# Nanobody substitutions against a helix-turn-helix transcriptional regulator

The target was a helix-turn-helix transcriptional regulator from a Chloroflexota bacterium.

Target sequence: MPFPHNLRRQRLAHFLSQAELARQSGLHALTISRLESGRVKPSTRTVRALAQALGTKPGELATPEEVAEADKGSIHY

Starting nanobody, numbered sequentially along the chain: EVQLVESGGGLVRAGGSLRLSCAASLRTGDLDILQMGWFRQDPGKEREFVAAILWDDDYMSYPDSVKGRFTISKDNARNAVYLQMNNLKPEDTAVYYCAVAVLDRSSGPEPIYWGQGTQVTVSS

A model of the two together, with the target as the first chain:
Amino acid sequence: MPFPHNLRRQRLAHFLSQAELARQSGLHALTISRLESGRVKPSTRTVRALAQALGTKPGELATPEEVAEADKGSIHY
Amino acid sequence: EVQLVESGGGLVRAGGSLRLSCAASLRTGDLDILQMGWFRQDPGKEREFVAAILWDDDYMSYPDSVKGRFTISKDNARNAVYLQMNNLKPEDTAVYYCAVAVLDRSSGPEPIYWGQGTQVTVSS
């Protein structure tokens, strides 16, 4: 399932608003909105912060292909 | 604008089962259910997520503490959800709250409504 939809599903399942998820993950609410609409790809750091706030693992939230291109090279080992 | 009616709590011995029910009354036709779910709270502790079901695609979510023991289900016609709780443990003792999130065009963000809670007590 695509990351924008998967993020929205997991946020809704925890009954969090975009603003609440942003606060729990240390992100701006506008960033959550852009991620869920598919306007931007998340960085590796962003995926980790969201996964921690949602009580899940980064790999269960996003695939490597869904992470911003600049960050893909930095996640090797 | 949304009222939740919870039932099904009670006292049960460890290893037993209970089934919780929650029905949502939507006062206006402008509200669509997005998801319903259950939370629980022990005295003096923070509220804990227990189960949720998304209304349109039936996605279900549970924390590890209840996976395999609790099952959420829904009845679209009655705007209701149910929580089947099997193999209950003393640690499951809590007040259980039903929650519903709705799409409301006038409020913007997805407003959430909460039930008044039903007590579940599991004796050892």

All structures and outcomes described here were computed, and none was measured experimentally.

## Round 1: Met36 to Asp, Ala52 to Phe and Ser61 to Leu

In the binder's CDR1, Met36 grazed target Phe15; in CDR2, Ala52 rested against target Ala13 and Ser61 just reached it. Together, the substitutions were predicted to make the binder stick less tightly. The variant could not be placed reliably, so the cause was unclear, and the starting design remained the baseline.

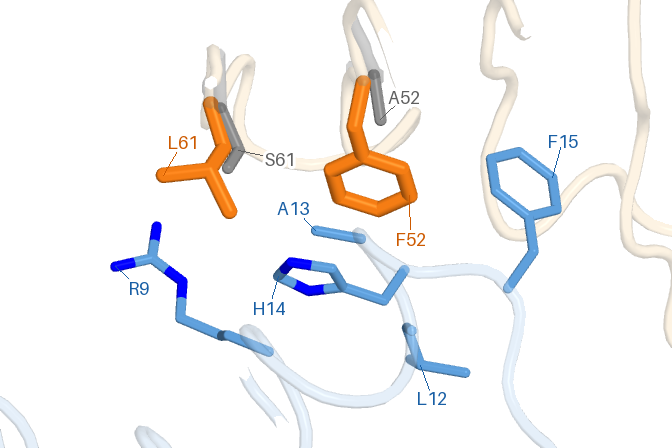
Ala52 to Phe and Ser61 to Leu, overlaid on the earlier pose near target Ala13 and Phe15, with old side chains gray, new ones orange and target residues blue. Dashes in these pictures mark polar contacts in a single prediction; the text counts only contacts that most of the models share.

## Round 2: Ser61 to Val

Ser61 made only glancing contact with target Ala13. With valine in place, the binder far outperformed the baseline in the predictions and replaced it. Val61 packed against target Gln10 and Ala13, and binder Tyr59 gained a hydrogen bond to Gln10. The nonpolar branch probably covered this helix surface better than a small hydroxyl.

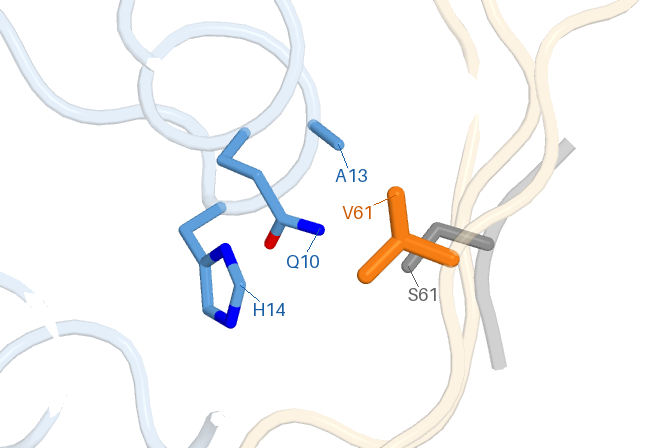
Ser61 to Val beside target Gln10, Ala13 and His14.

## Round 3: Gln35 to Val

Gln35, in CDR1, hydrogen-bonded to the target's Leu12 backbone and lay against its Phe15. For the valine variant, predicted binding deteriorated, and the baseline stood. Val35 touched both residues but could not form that bond, and both contacts with target Gln10 disappeared. These losses apparently outweighed new salt bridges from binder Glu110 to target Arg8 and Arg11.

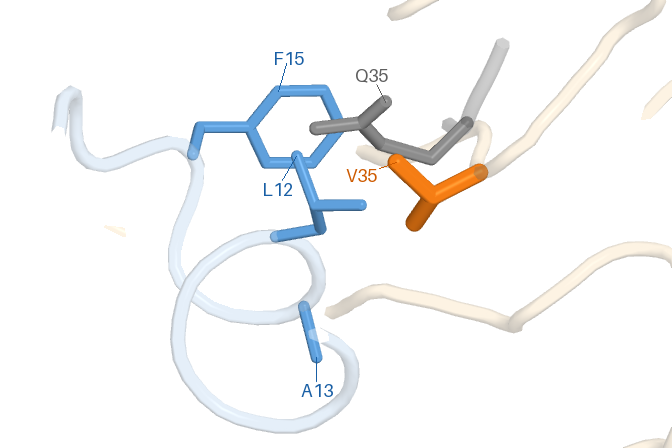
Gln35 to Val beside target Leu12, Ala13 and Phe15.

## Round 4: Ile112 to Lys

Ile112, in CDR3, leaned on target Phe15. Put simply, lysine made the modelled binder stick far less tightly, and it was dropped. Lys112 still touched Phe15, hydrogen-bonded to its backbone and formed a salt bridge with target Glu20. Holding a charge beside the aromatic ring may have cost more than these bonds returned.

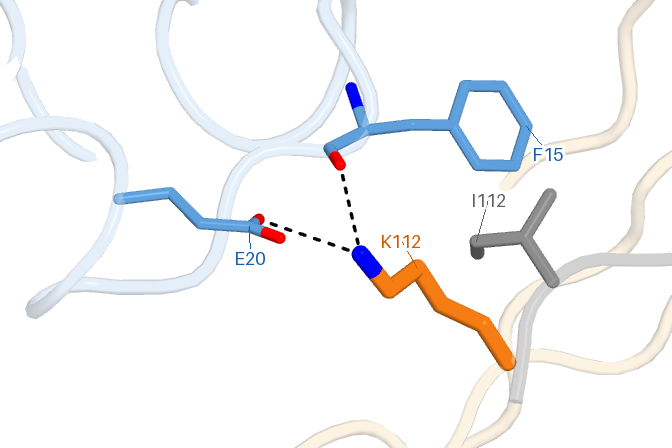
Ile112 to Lys with target Phe15 and Glu20.

## Round 5: Gly29 to Phe, Val61 to Ser and Ala101 to Leu

Gly29 (CDR1) had no stable partner, Val61 touched target Gln10 and Ala13, and Ala101 (CDR3) touched target Phe15. With all three substitutions, the binder was predicted to fall far below the baseline and was discarded. No dependable pose emerged. Undoing the gain at position 61 plausibly contributed, although the effects could not be separated.

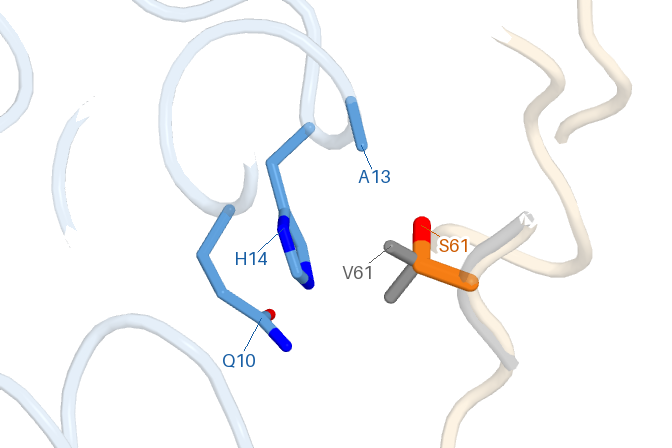
Val61 to Ser, overlaid on the earlier pose near target Gln10, Ala13 and His14.

## Round 6: Leu54 to Val

Leu54, in CDR2, spanned target Arg9, Leu12 and Ala13. For the valine variant, computed binding weakened, so leucine stayed. The shorter side chain no longer reached Arg9, and binder Tyr59 exchanged its hydrogen bond to target Gln10 for packing. In this setting, the losses seemed to go uncompensated.

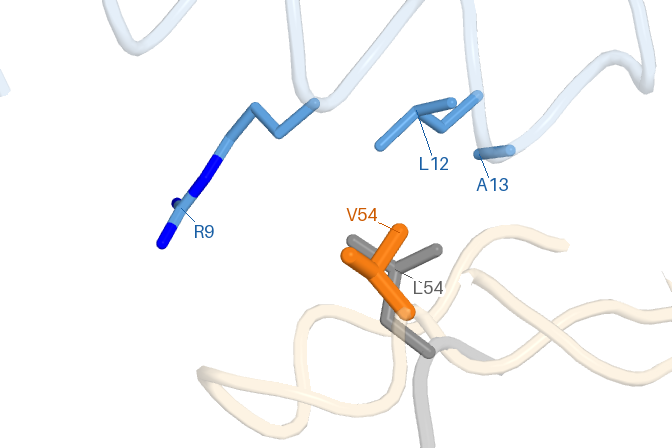
Leu54 to Val beside target Arg9, Leu12 and Ala13.

## Round 7: Gln35 to Val, Val61 to Arg and Ala101 to Ile

Gln35 bonded to the target's Leu12 backbone and, like Ala101, touched target Phe15; Val61 covered target Gln10 and Ala13. The combination was predicted to make the binder stick far more tightly and became the baseline.

Val35 packed against target Leu12 and Phe15, while Ile101 reached target Phe15 and Leu16. Arg61 lay along target Ala13 and His14 and hydrogen-bonded to the Ala13 backbone. Broader nonpolar coverage and a new polar anchor probably worked together, since Val35 alone had been unfavorable.

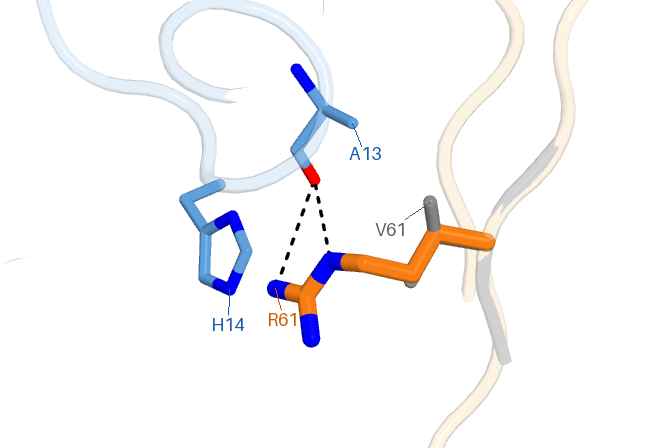
Val61 to Arg near target Ala13 and His14, with the old binder overlaid on the new pose.

## Round 8: Leu54 to Trp, Arg61 to Asn and Ile101 to Tyr

Leu54 contacted target Arg9, Leu12 and Ala13, Arg61 held target Ala13 and His14, and Ile101 met target Phe15 and Leu16. With these substitutions, the modelled binder greatly underperformed the baseline, which was retained. Its placement was uncertain, but two large rings may have crowded the interface.

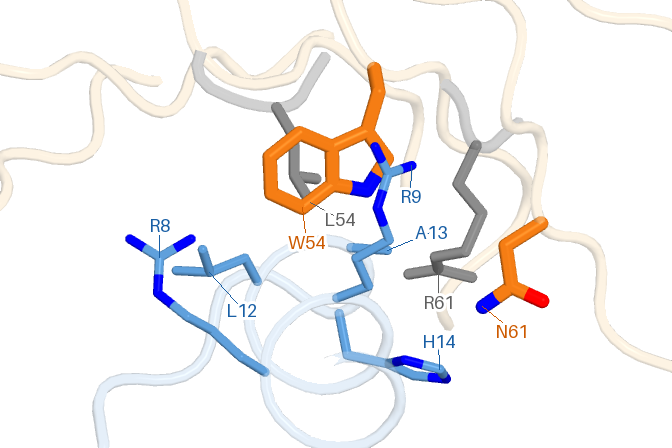
Leu54 to Trp and Arg61 to Asn near target Arg9, Leu12, Ala13 and His14.

## Round 9: Leu54 to Glu

Leu54 offered a nonpolar surface to target Arg9, Leu12 and Ala13. For the glutamate variant, predicted binding deteriorated sharply, and it was rejected. No reliable pose was found. Despite the nearby arginine, a carboxylate was probably ill suited to lying against leucine and alanine.

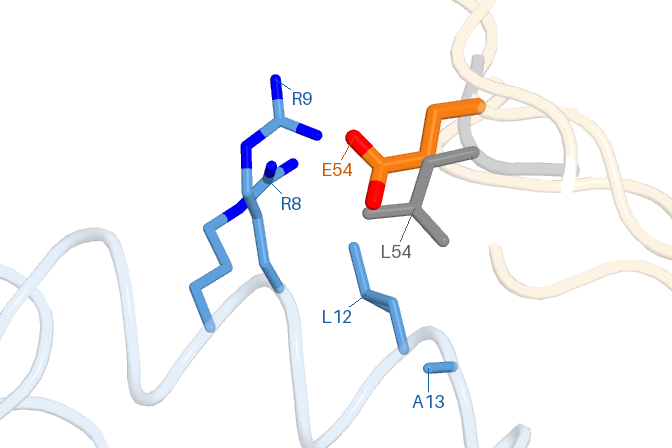
Leu54 to Glu near target Arg8, Arg9, Leu12 and Ala13.

## Round 10: Tyr59 to His

Tyr59, in CDR2, lay across target Arg9 and Ala13. Histidine was predicted to loosen the binder's hold and was not kept. His59 touched only Arg9, suggesting that the smaller, more polar ring covered too little of the helix.

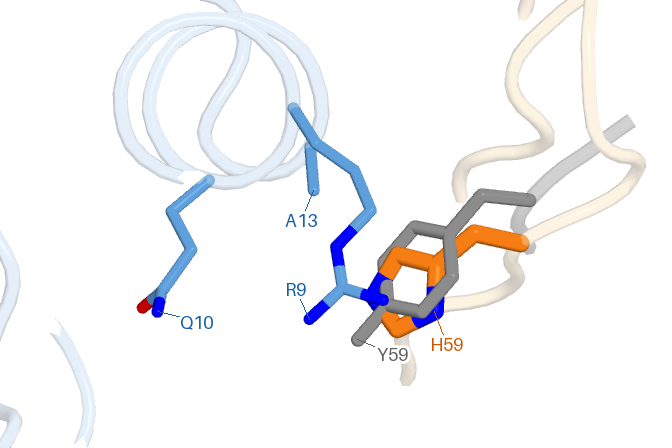
Tyr59 to His beside target Arg9, Gln10 and Ala13.

## Round 11: Arg61 to Ser

Arg61 packed along target Ala13 and His14 and bonded to the Ala13 backbone. With serine in place, the binder underperformed the baseline in the predictions, so arginine stayed. Ser61 scarcely reached Ala13 and was probably too short to replace either the packing or the bond.

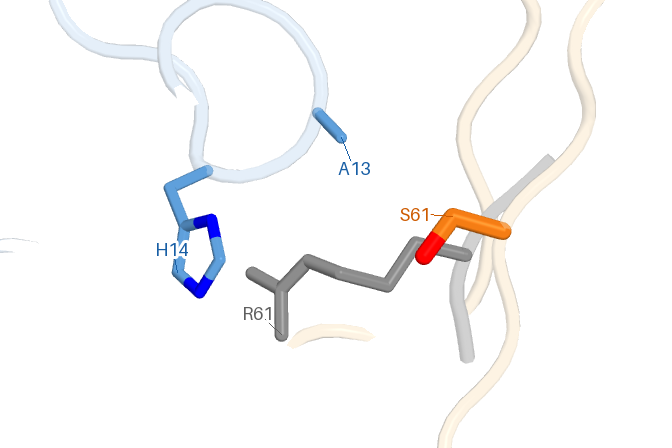
Arg61 to Ser beside target Ala13 and His14.

## Round 12: Leu54 to Val

Leu54 still touched target Arg9, Leu12 and Ala13, now in a binder carrying Val35, Arg61 and Ile101. For this valine variant, predicted binding improved, and it became the baseline.

Val54 again gave up Arg9, but this time binder Asp56 gained a salt bridge with target Arg8, and binder Asp57 gained packing and a hydrogen bond with target His5. The smaller residue may have let the loop settle closer in the remodelled interface, which would explain the contrast with round 6.

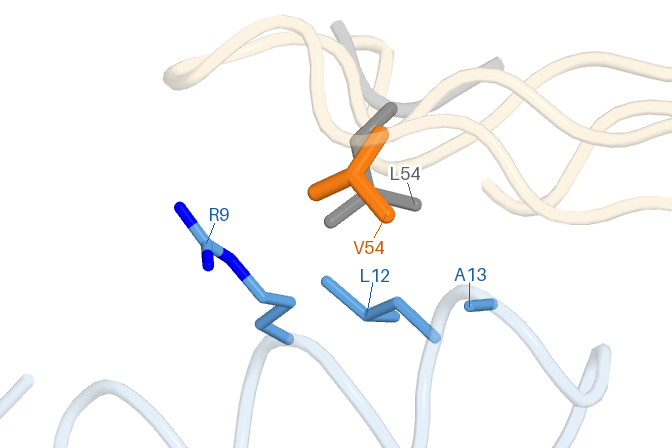
Leu54 to Val with target Arg9, Leu12 and Ala13.

## Round 13: Val35 to Ile

Val35 sat against target Leu12 and Phe15. Put simply, isoleucine made the modelled binder stick far less tightly, and valine stayed. Ile35 additionally reached target Ala13, but binder Ala52 lost that contact, and a hydrogen bond from binder Tyr59 to target Gln10, present again in this baseline, disappeared. The extra carbon may have displaced the helix.

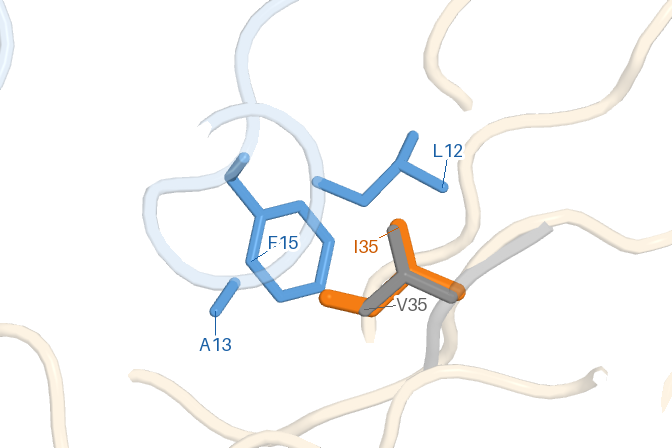
Val35 to Ile beside target Leu12, Ala13 and Phe15.

## Round 14: Val35 to Gln

Val35, touching target Leu12 and Phe15, was returned to its starting identity. With glutamine in place, the binder was predicted to fall far short of the baseline and was dropped. Gln35 touched both residues without recovering its backbone bond. Binder Ile101 lost target Leu16, and binder Glu110 lost target Ser17 and Gln18, suggesting that glutamine no longer fitted the surrounding packing.

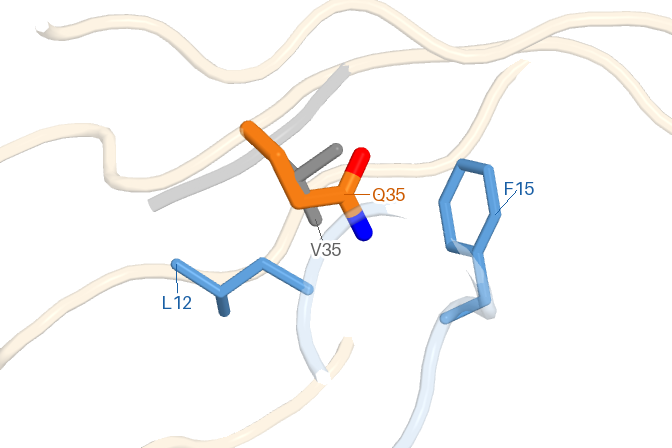
Val35 to Gln beside target Leu12 and Phe15.

## Round 15: Asp30 to Ser

Asp30, in CDR1, had no persistent contact with the target. For the serine variant, predicted binding was essentially unchanged, and the baseline stood. Ser30 also lacked a partner, consistent with a position outside the interface.

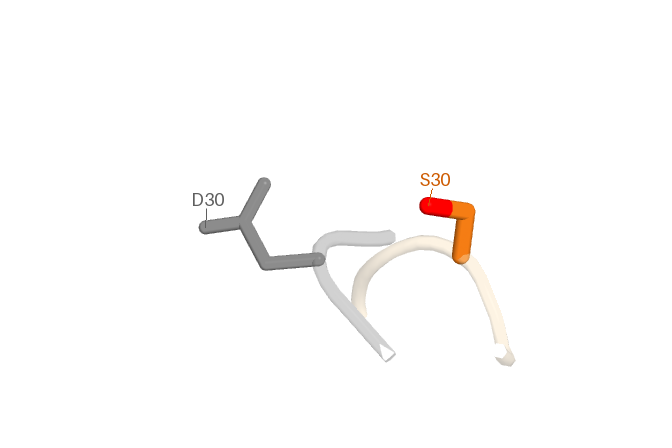
Asp30 to Ser, with the old binder overlaid on the new pose and no target residue near enough to draw.

## Round 16: Val35 to Pro

Val35 bridged target Leu12 and Phe15. Proline was predicted to weaken the binder's hold greatly and was rejected. The complex could not be modelled with confidence. Proline restricts the backbone and lacks an amide hydrogen, so it may have distorted the end of CDR1.

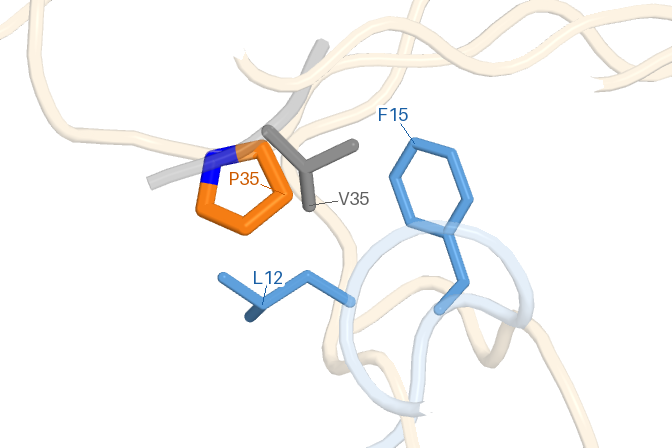
Val35 to Pro, overlaid on the earlier pose near target Leu12 and Phe15.

## Round 17: Ala52 to Val, Tyr59 to Phe and Arg61 to Phe

All three residues touched target Ala13. Ala52 also met target Phe15, Tyr59 met target Arg9 and Gln10, and Arg61 met target His14. With the substitutions in place, the modelled binder underperformed the baseline, which was kept. Val52 and Phe59 preserved their packing, but Phe61 only brushed Ala13. Losing the hydrogen bonds to Gln10 and the Ala13 backbone probably contributed, although no substitution was tested alone.

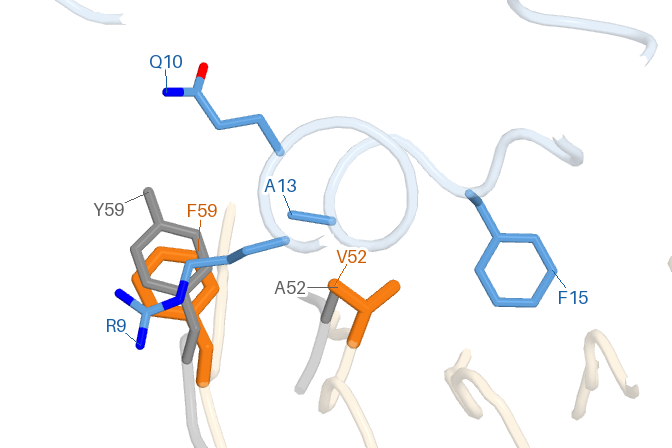
Tyr59 to Phe and Ala52 to Val near target Arg9, Gln10, Ala13 and Phe15.

## Round 18: Arg61 to Leu

Arg61 combined packing against target Ala13 and His14 with a backbone hydrogen bond. For the leucine variant, computed binding deteriorated, and arginine was retained. Leu61 kept both packing contacts, which suggested that the hydrogen bond itself mattered.

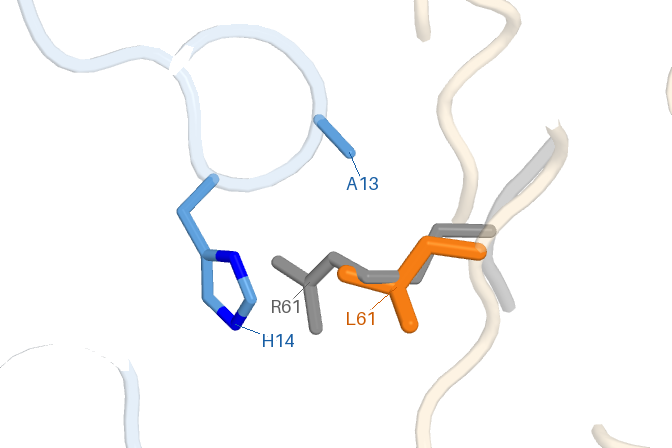
Arg61 to Leu beside target Ala13 and His14.

## Round 19: Ala52 to Trp, Asp56 to Tyr and Arg61 to Asn

In CDR2, Ala52 touched target Ala13 and Phe15, Asp56 paired with target Arg8, and Arg61 held target Ala13 and His14. The substitutions were predicted to make the binder stick far less tightly and were discarded. Trp52 added His14 and a bond to the Ala13 backbone, Tyr56 traded the salt bridge for packing against target His5 and Leu12, and Asn61 hardly reached Ala13. The lost polar contacts, perhaps with crowding, apparently outweighed the gains.

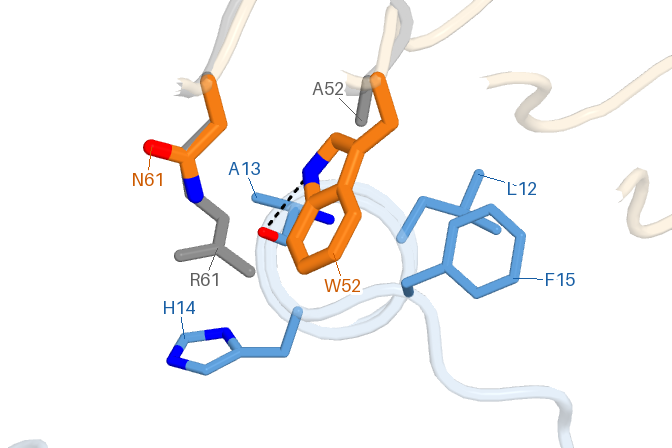
Ala52 to Trp and Arg61 to Asn near target Leu12 through Phe15, with the old binder overlaid on the new pose.

## The resulting design

The best design came from round 12 and was predicted to bind far better than the start. It carried Gln35 to Val, Leu54 to Val, Ser61 to Arg and Ala101 to Ile.

Final sequence: EVQLVESGGGLVRAGGSLRLSCAASLRTGDLDILVMGWFRQDPGKEREFVAAIVWDDDYMRYPDSVKGRFTISKDNARNAVYLQMNNLKPEDTAVYYCAVIVLDRSSGPEPIYWGQGTQVTVSS

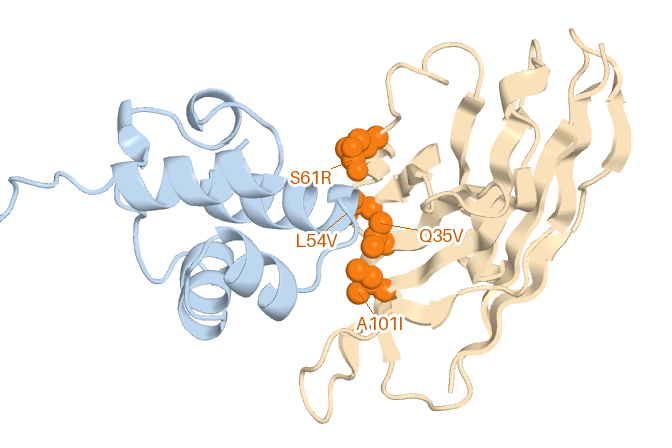
The whole final complex, with the target pale blue, the binder pale orange and side chains that differ from the start as orange spheres.

## What this target wanted from a binder

The predictions favored a closely fitted nonpolar surface over target Leu12 and Ala13, in a helix, and Phe15 and Leu16, in the following loop. Binder Val35, Val54 and Ile101 supplied it, supported by Leu34, Phe39, Ala52 and Ala99. Both valines were favored only once other positions had changed.

Around this core, the predictions favored polar anchors: arginine at binder position 61 to reach the target's Ala13 backbone, and tyrosine at 59 to cover the helix and bond to target Gln10. Acidic binder residues Asp56, Asp57 and Glu110 paired with target Arg8, Arg9 and Arg11, respectively.

The predictions disfavored charge against the nonpolar patch (binder Glu54 or Lys112), replacing Val35 with isoleucine, glutamine or proline, and shortening Tyr59 or Arg61. Combinations that introduced bulky aromatic residues also fared poorly, although the rings' own effects were never isolated. Added contacts were no advantage in the models when they came at the expense of the core's fit.